# Minibinder changes against a phage head-tail joining protein

The target was the phage head-tail joining protein from Bacillota.

Target sequence: MRYRNKLELYGSSLVENELGELSKDFGKIKDVYCEIIPSHGGVKSIGGTEVEESFTMQRIFIRKKSIKEPKIDMYFKDSLGCKYEVLDFFPNYKNNAEWEFRTRINYE

Starting binder: HRDEELYERYLRLKEERPPAFLRFSARERRRLLRAAGGGSQRALLRIEEEMNRLRIEFYEAVYDEFQQQLQQQQ

Every structure and outcome here reflects a computed view of the interface, and none was measured at the bench.

## Trial 1: L6W and Y7S

The starting binder served as the baseline. On its first helix, L6 rested against target Y93, while Y7 packed against target R59, Y93 and E100 and hydrogen-bonded to R59, E100 and R102. Probably, L6W with Y7S left the binder holding the target far less tightly, and neither was kept.

W6 still met target Y93, and S7 reached target F90 and E100 but neither arginine. Binder D3 lost its salt bridge to target K94, and binder Y10 lost target P91 and Y93. Serine was plausibly too small to replace the tyrosine, although W6 may have contributed.

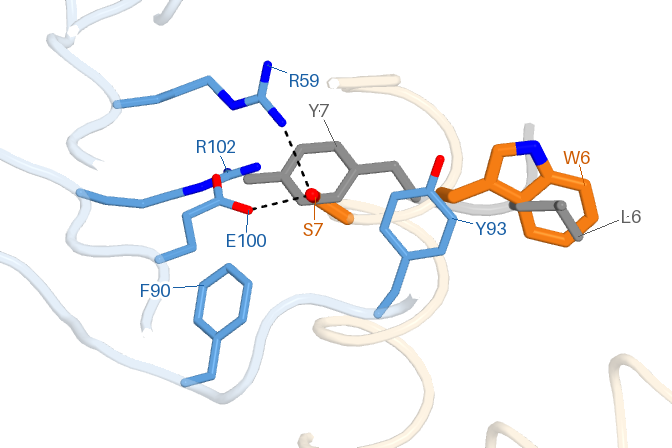
Y7S and L6W near target R59, F90, Y93, E100 and R102, with old side chains in gray, new ones in orange and target residues in blue. In every panel, a dashed line is a polar contact in that particular model; a bond that most other predictions lack is treated as absent in the text.

## Trial 2: L6Y and R23L

Binder L6 lay against target Y93, and R23, also on helix 1, had no lasting partner. Following L6Y and R23L, the complex showed essentially unchanged predicted binding, so the baseline stood.

Y6 kept the contact with target Y93, and L23 found none. The larger ring apparently offered nothing beyond what leucine supplied.

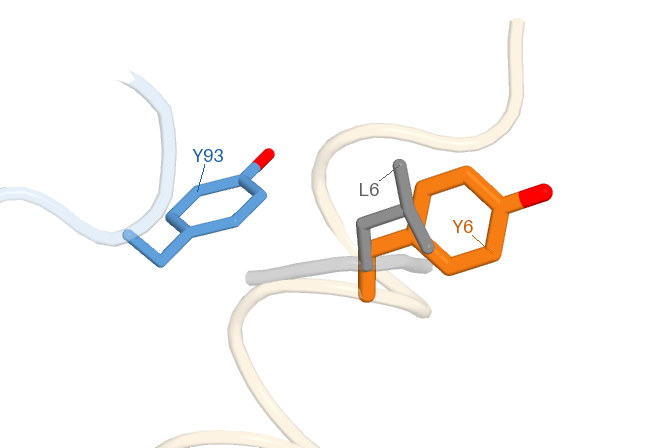
L6Y beside target Y93.

## Trial 3: F66L

On binder helix 2, F66 leaned on target Y93. Taken alone, the F66L variant was predicted to bind less tightly than the baseline and was dropped.

L66 still touched target Y93. Binder Y10 gained packing against target P91, while binder Y63 lost target N92. A flat aromatic ring probably suited the target tyrosine better than a branched aliphatic group.

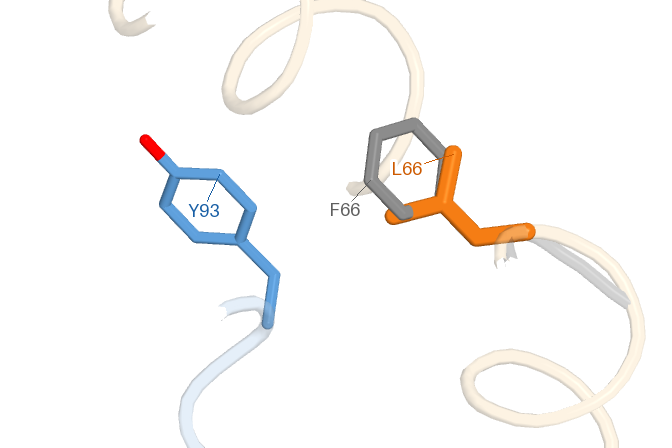
F66L beside target Y93.

## Trial 4: Q68R

Binder Q68, on helix 2, made no consistent target contact. Q68R likely left predicted complex formation unaffected and was not adopted.

The arginine also lacked a partner, which presumably made its added charge unimportant.

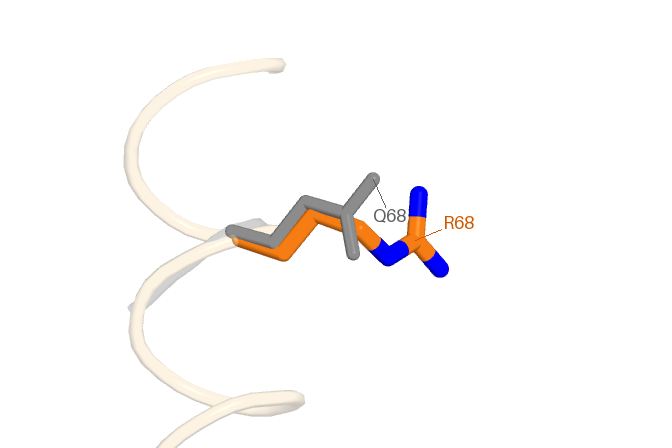
Q68R, with no target residue near enough to draw.

## Trial 5: R42E

Binder R42, on helix 2, formed a salt bridge with target E16, hydrogen-bonded to the target G20 backbone and lay against target L22. R42E versus the baseline came out about equivalent in predicted binding, and R42 stayed.

E42 kept only the packing, and binder E15 ended up near the like-charged target D88. Since charge reversal was tolerated, the arginine's polar contacts seemed to contribute little.

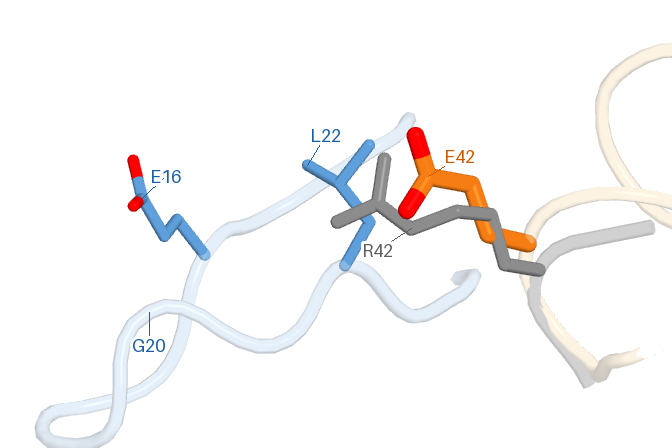
R42E near target E16, G20 and L22.

## Trial 6: Y7R and E60A

Binder Y7 hydrogen-bonded to target R59, E100 and R102. On helix 2, E60 paired with target K64 and hydrogen-bonded to target N96. With Y7R and E60A, modelled engagement with the target likely faded, and the baseline was retained.

R7 formed a salt bridge with target E100 and packed against R59 and Y93, but brought positive charge close to both target arginines. A60 had no stable contact. Repulsion, the loss of the glutamate's bonds, or both could explain the decline.

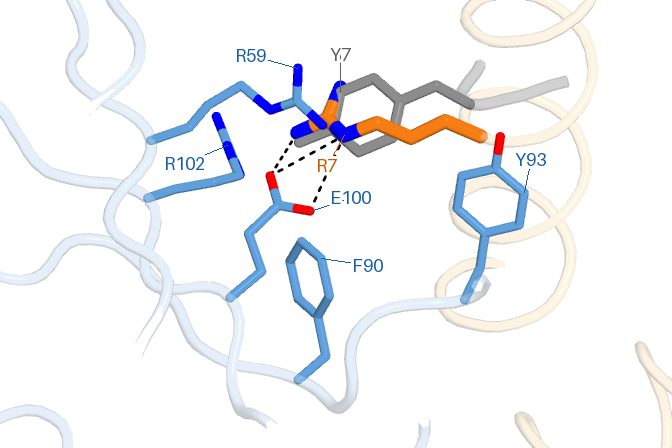
Y7R among target R59, F90, Y93, E100 and R102.

## Trial 7: Q41A and L45R

On binder helix 2, Q41 grazed target L22 and S23, and L45 nestled against target L14, L22, S23 and K24. Probably, Q41A with L45R left predicted binding about as tight, and neither was carried forward.

Both new residues only brushed the target, and binder E48 and E49 lost their salt bridges to target K24 and K71. Binder L44 settled against target L22, so this patch appeared either adaptable or of minor importance.

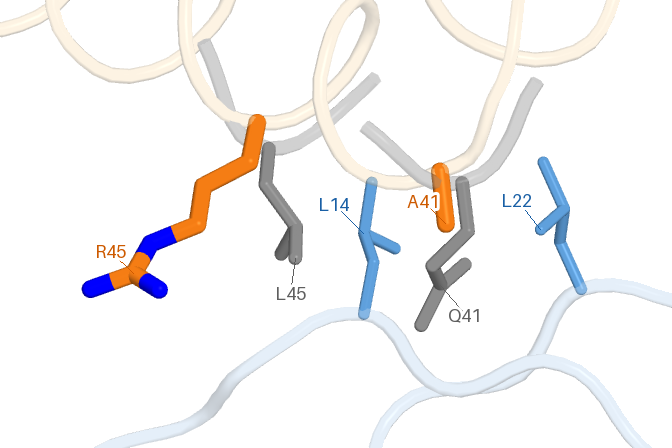
L45R and Q41A near target L14 and L22, with the old binder laid onto the new pose.

## Trial 8: L22E and Y59P

Binder L22, on helix 1, skimmed target G47. On helix 2, Y59 hydrogen-bonded to target D88 and packed against target F89 and F90. L22E with Y59P was predicted to disfavor complex formation strongly and was discarded.

The variant could not be placed reliably. Proline removes the aromatic ring and tends to break helices, making it the likelier cause, though it was not tested alone.

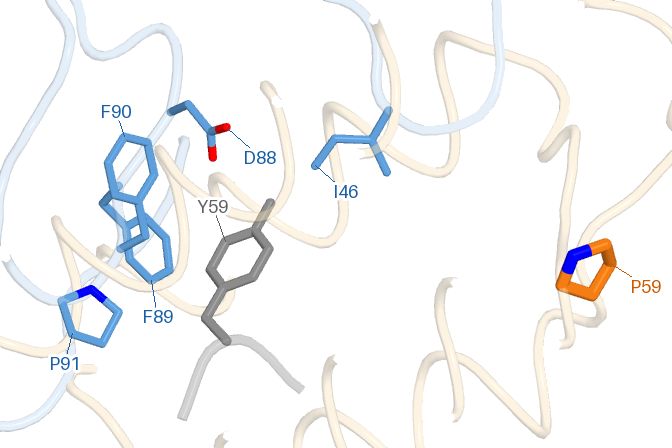
Y59P near target D88, F89 and F90, with the variant laid onto the earlier design's pose.

## Trial 9: Y59I and Q67T

Binder Y59 contacted target D88, F89 and F90, while Q67, farther along helix 2, hydrogen-bonded to the target Y93 backbone. Against the baseline, Y59I with Q67T was computed to be far weaker, and both were set aside.

No dependable bound arrangement emerged. Isoleucine lacks tyrosine's ring and hydroxyl, threonine is shorter than glutamine, and β-branching can strain a helix, so either change could have hurt.

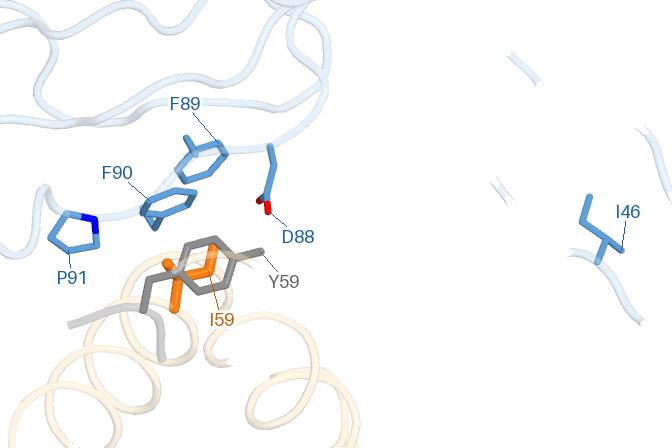
Y59I near target I46, D88, F89, F90 and P91.

## Trial 10: E15H and R42L

Binder E15, on helix 1, lightly touched target K44, and R42 contacted target E16, G20 and L22. With E15H and R42L, predicted engagement faded sharply, leaving the baseline in place.

H15 packed against target G47, and L42 against target L22. Contacts along helix 1 shifted: binder D3 lost its polar bonds to target Y93 and K94, binder D3 and E4 replaced L6 against Y93, and E4 paired with target R59. Given the tolerance of R42E, H15 was the more plausible cause, but it was not isolated.

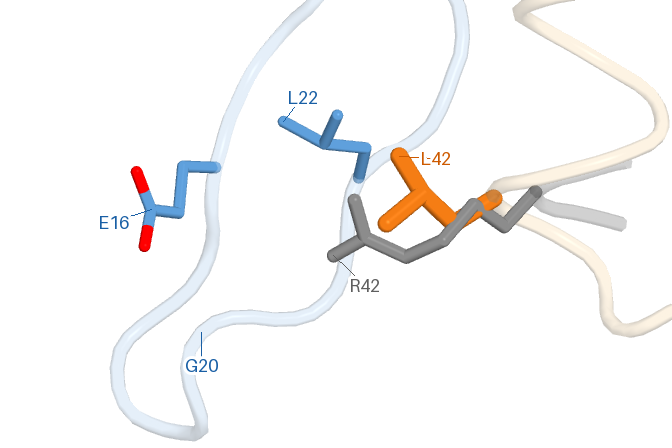
R42L near target E16, G20 and L22.

## Trial 11: Y7V and F66L

Binder Y7 and F66 both met target Y93, and Y7 also bonded to target R59, E100 and R102. Probably, Y7V with F66L left the modelled binder attached far less tightly, and the pair was rejected.

Its position on the target was uncertain. The decline exceeded that of F66L alone, suggesting an added cost from valine, whose short side chain cannot form hydrogen bonds.

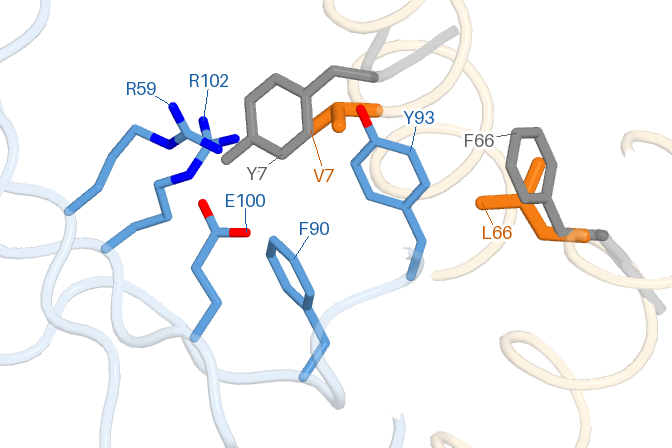
Y7V and F66L near target R59, F90, Y93, E100 and R102.

## Trial 12: R55F and Y59P

On binder helix 2, R55 lay across target I72 and F89, a turn from Y59 and its target partners D88, F89 and F90. Following R55F and Y59P, the complex showed severely impaired predicted binding, and the baseline held.

There was no trustworthy placement to inspect. Both variants containing P59 behaved this way, consistent with a disrupted helix, while the effect of F55 remained unknown.

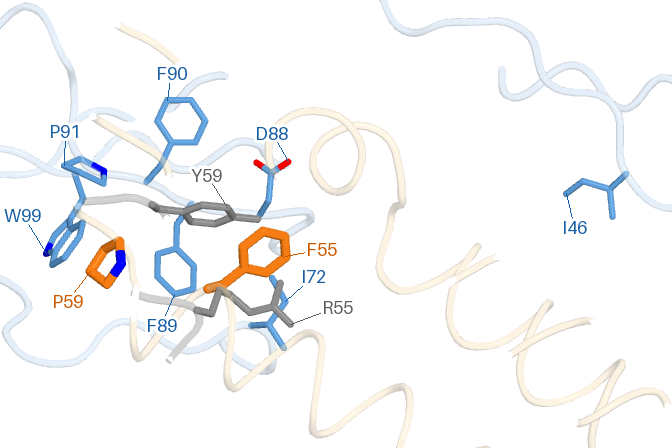
Y59P and R55F near target I72, D88, F89 and F90.

## Trial 13: E60H

Binder E60 made a salt bridge with target K64 and a hydrogen bond with target N96. Taken alone, the E60H variant may well have matched the baseline in predicted affinity, and it was not kept.

H60 hydrogen-bonded to target K64 and packed against target P91 and W99. These contacts perhaps compensated for the lost charge pair.

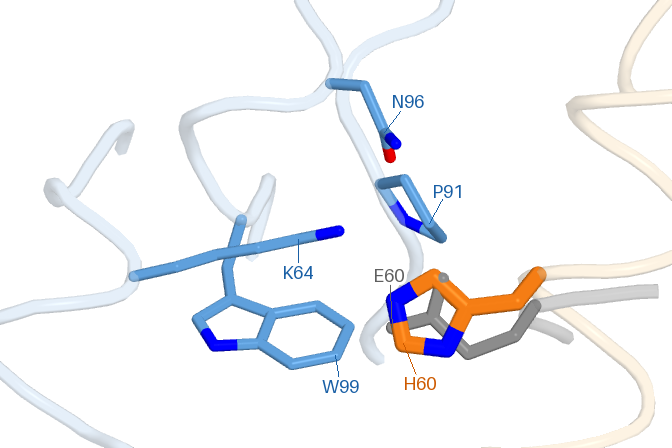
E60H among target K64, P91, N96 and W99.

## Trial 14: L6N and R55M

Binder L6 touched target Y93, and R55 rested on target I72 and F89. L6N with R55M likely had little effect on computed complex formation, so the baseline remained.

N6 still met target Y93, and M55 retained target F89. Methionine plausibly stood in for arginine's aliphatic stem, suggesting that the charge was dispensable here.

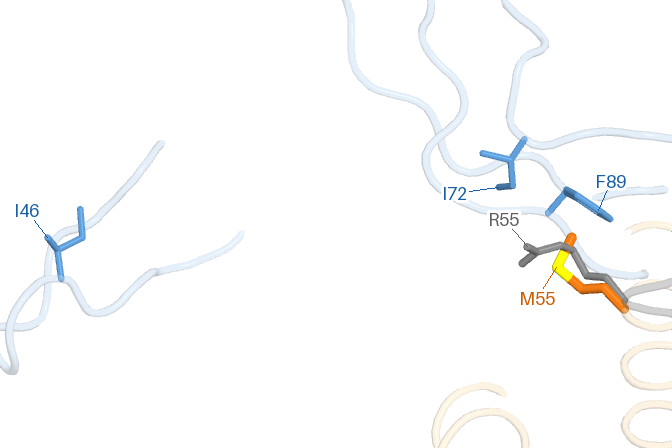
R55M near target I46, I72 and F89.

## Trial 15: E15W and E60Y

Binder E15 just reached target K44, while E60 bonded to target K64 and N96. E15W with E60Y versus the baseline was far weaker by prediction, and neither was retained.

No reliable complex was available to explain the result. Either bulky ring might have crowded the interface, and this was another poor outcome involving position 15.

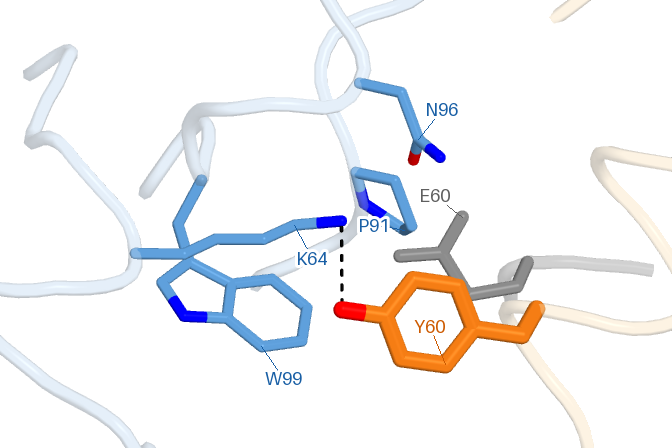
E60Y near target K64, P91, N96 and W99.

## Trial 16: R23H

Binder R23, on helix 1, had no persistent target contact. The R23H variant's predicted engagement remained about steady, and the baseline was unchanged.

H23 found no partner either. As with leucine earlier, the side chain here seemed to matter little.

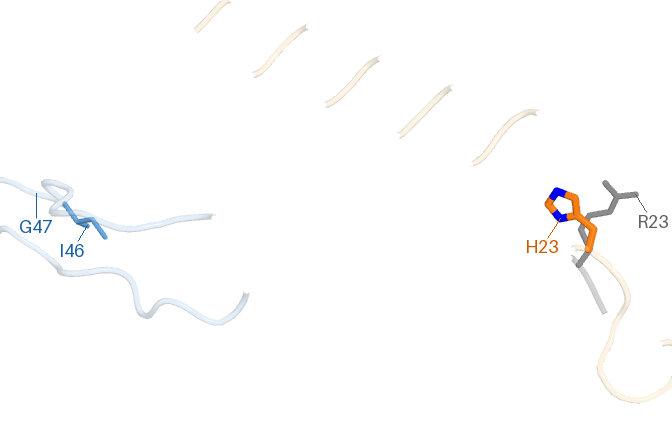
R23H near target I46 and G47.

## Trial 17: K14R and P18V

On binder helix 1, K14 formed a salt bridge with target D88 and lay against target F90, while P18 had no regular contact. K14R with P18V versus the baseline came out stronger in predicted binding, and this variant became the baseline.

R14 kept both of lysine's interactions, and V18 grazed target I46. Such similar contacts did not explain the gain. Removing proline may have steadied the helix, or arginine may have fitted better, but the changes were not separated.

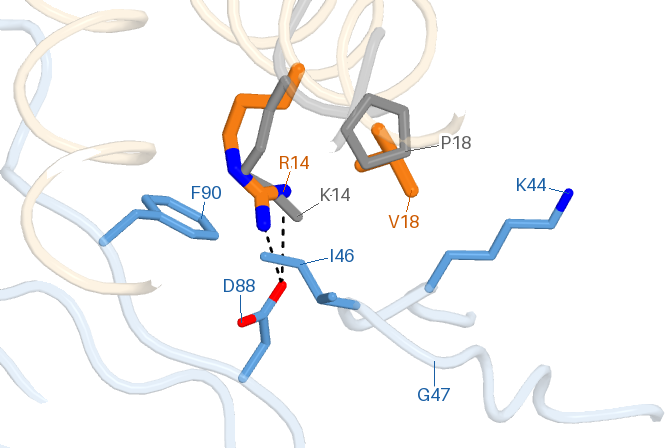
K14R and P18V near target K44, I46, G47, D88 and F90.

## Trial 18: L11V and I56K

Binder L11, on helix 1, packed against target F90, and I56, on helix 2, against target E69, P70 and F89. With L11V and I56K, modelled engagement likely faded relative to the new baseline, and both were dropped.

V11 had no steady partner. K56 paired with target E69, bonded to the target K68 backbone and touched target W99. Binder A26 and R27 gained contacts, but binder Y7 and N52 lost hydrogen bonds to target R59 and P70, respectively. A charge in this largely nonpolar spot may have shifted the binder, although valine could have shared the cost.

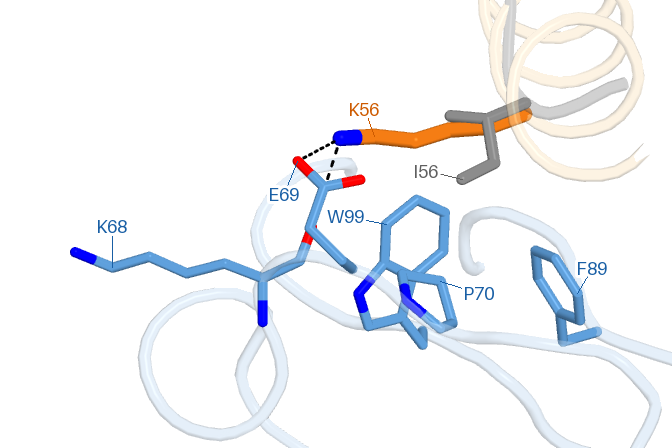
I56K among target K68, E69, P70, F89 and W99.

## Trial 19: L11N

In the baseline, binder L11 still rested on target F90. Probably, L11N left the binder holding the target more tightly in the prediction, and it was carried forward.

N11 hydrogen-bonded to target R102, and binder N52 and Y59 gained packing against target K71 and D88. Binder E49 was no longer close to the like-charged target E69, although binder R14 lost its salt bridge to target D88 and approached target R102. A small neutral amide apparently suited this spot beside an arginine better than leucine did.

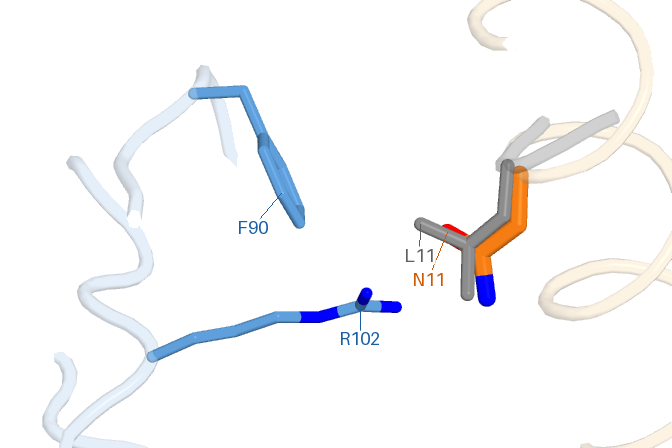
L11N near target F90 and R102.

## The resulting design

The best design combined L11N, K14R and P18V. It was predicted to bind far better than the starting binder, with a confidently modelled interface.

Final binder: HRDEELYERYNRLREERVPAFLRFSARERRRLLRAAGGGSQRALLRIEEEMNRLRIEFYEAVYDEFQQQLQQQQ

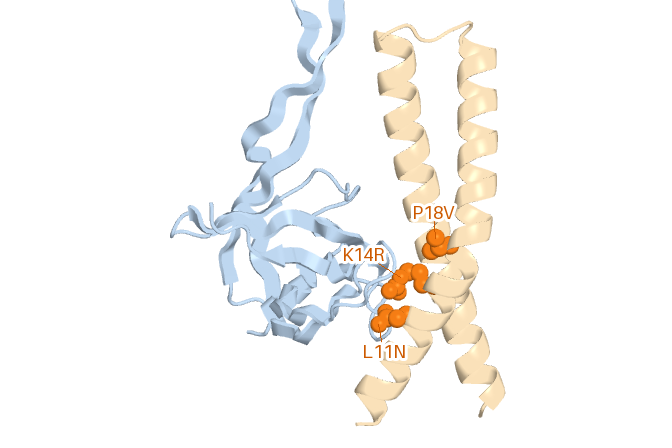
The whole final complex, with the target in pale blue, the binder in pale orange and the L11N, K14R and P18V side chains as orange spheres.

## What this target wants from a binder

The predictions favored aromatic residues from both binder helices around the target stretch from D88 to Y93. Tyrosine at binder positions 7 and 59 combined packing with hydrogen bonds, and every variant replacing either fared worse, though always alongside another change. Phenylalanine at 66 outperformed leucine directly. Binder Y10 and Y63 also lined this surface but were never varied.

Around that core, the predictions favored asparagine at binder position 11, facing target R102, and R14 together with V18. Position 56 appeared to prefer a nonpolar side chain, and position 60 accepted glutamate or histidine, both able to bond to target K64. Binder positions 6, 23, 41, 42, 45, 55 and 68 each tolerated at least one replacement without gain.

On the evidence of paired changes, the predictions argued against small or positive residues at binder position 7, proline or isoleucine at 59, lysine at 56 and bulky rings at 15. They favored preserving aromatic packing and its neighboring hydrogen bonds over simply adding salt bridges.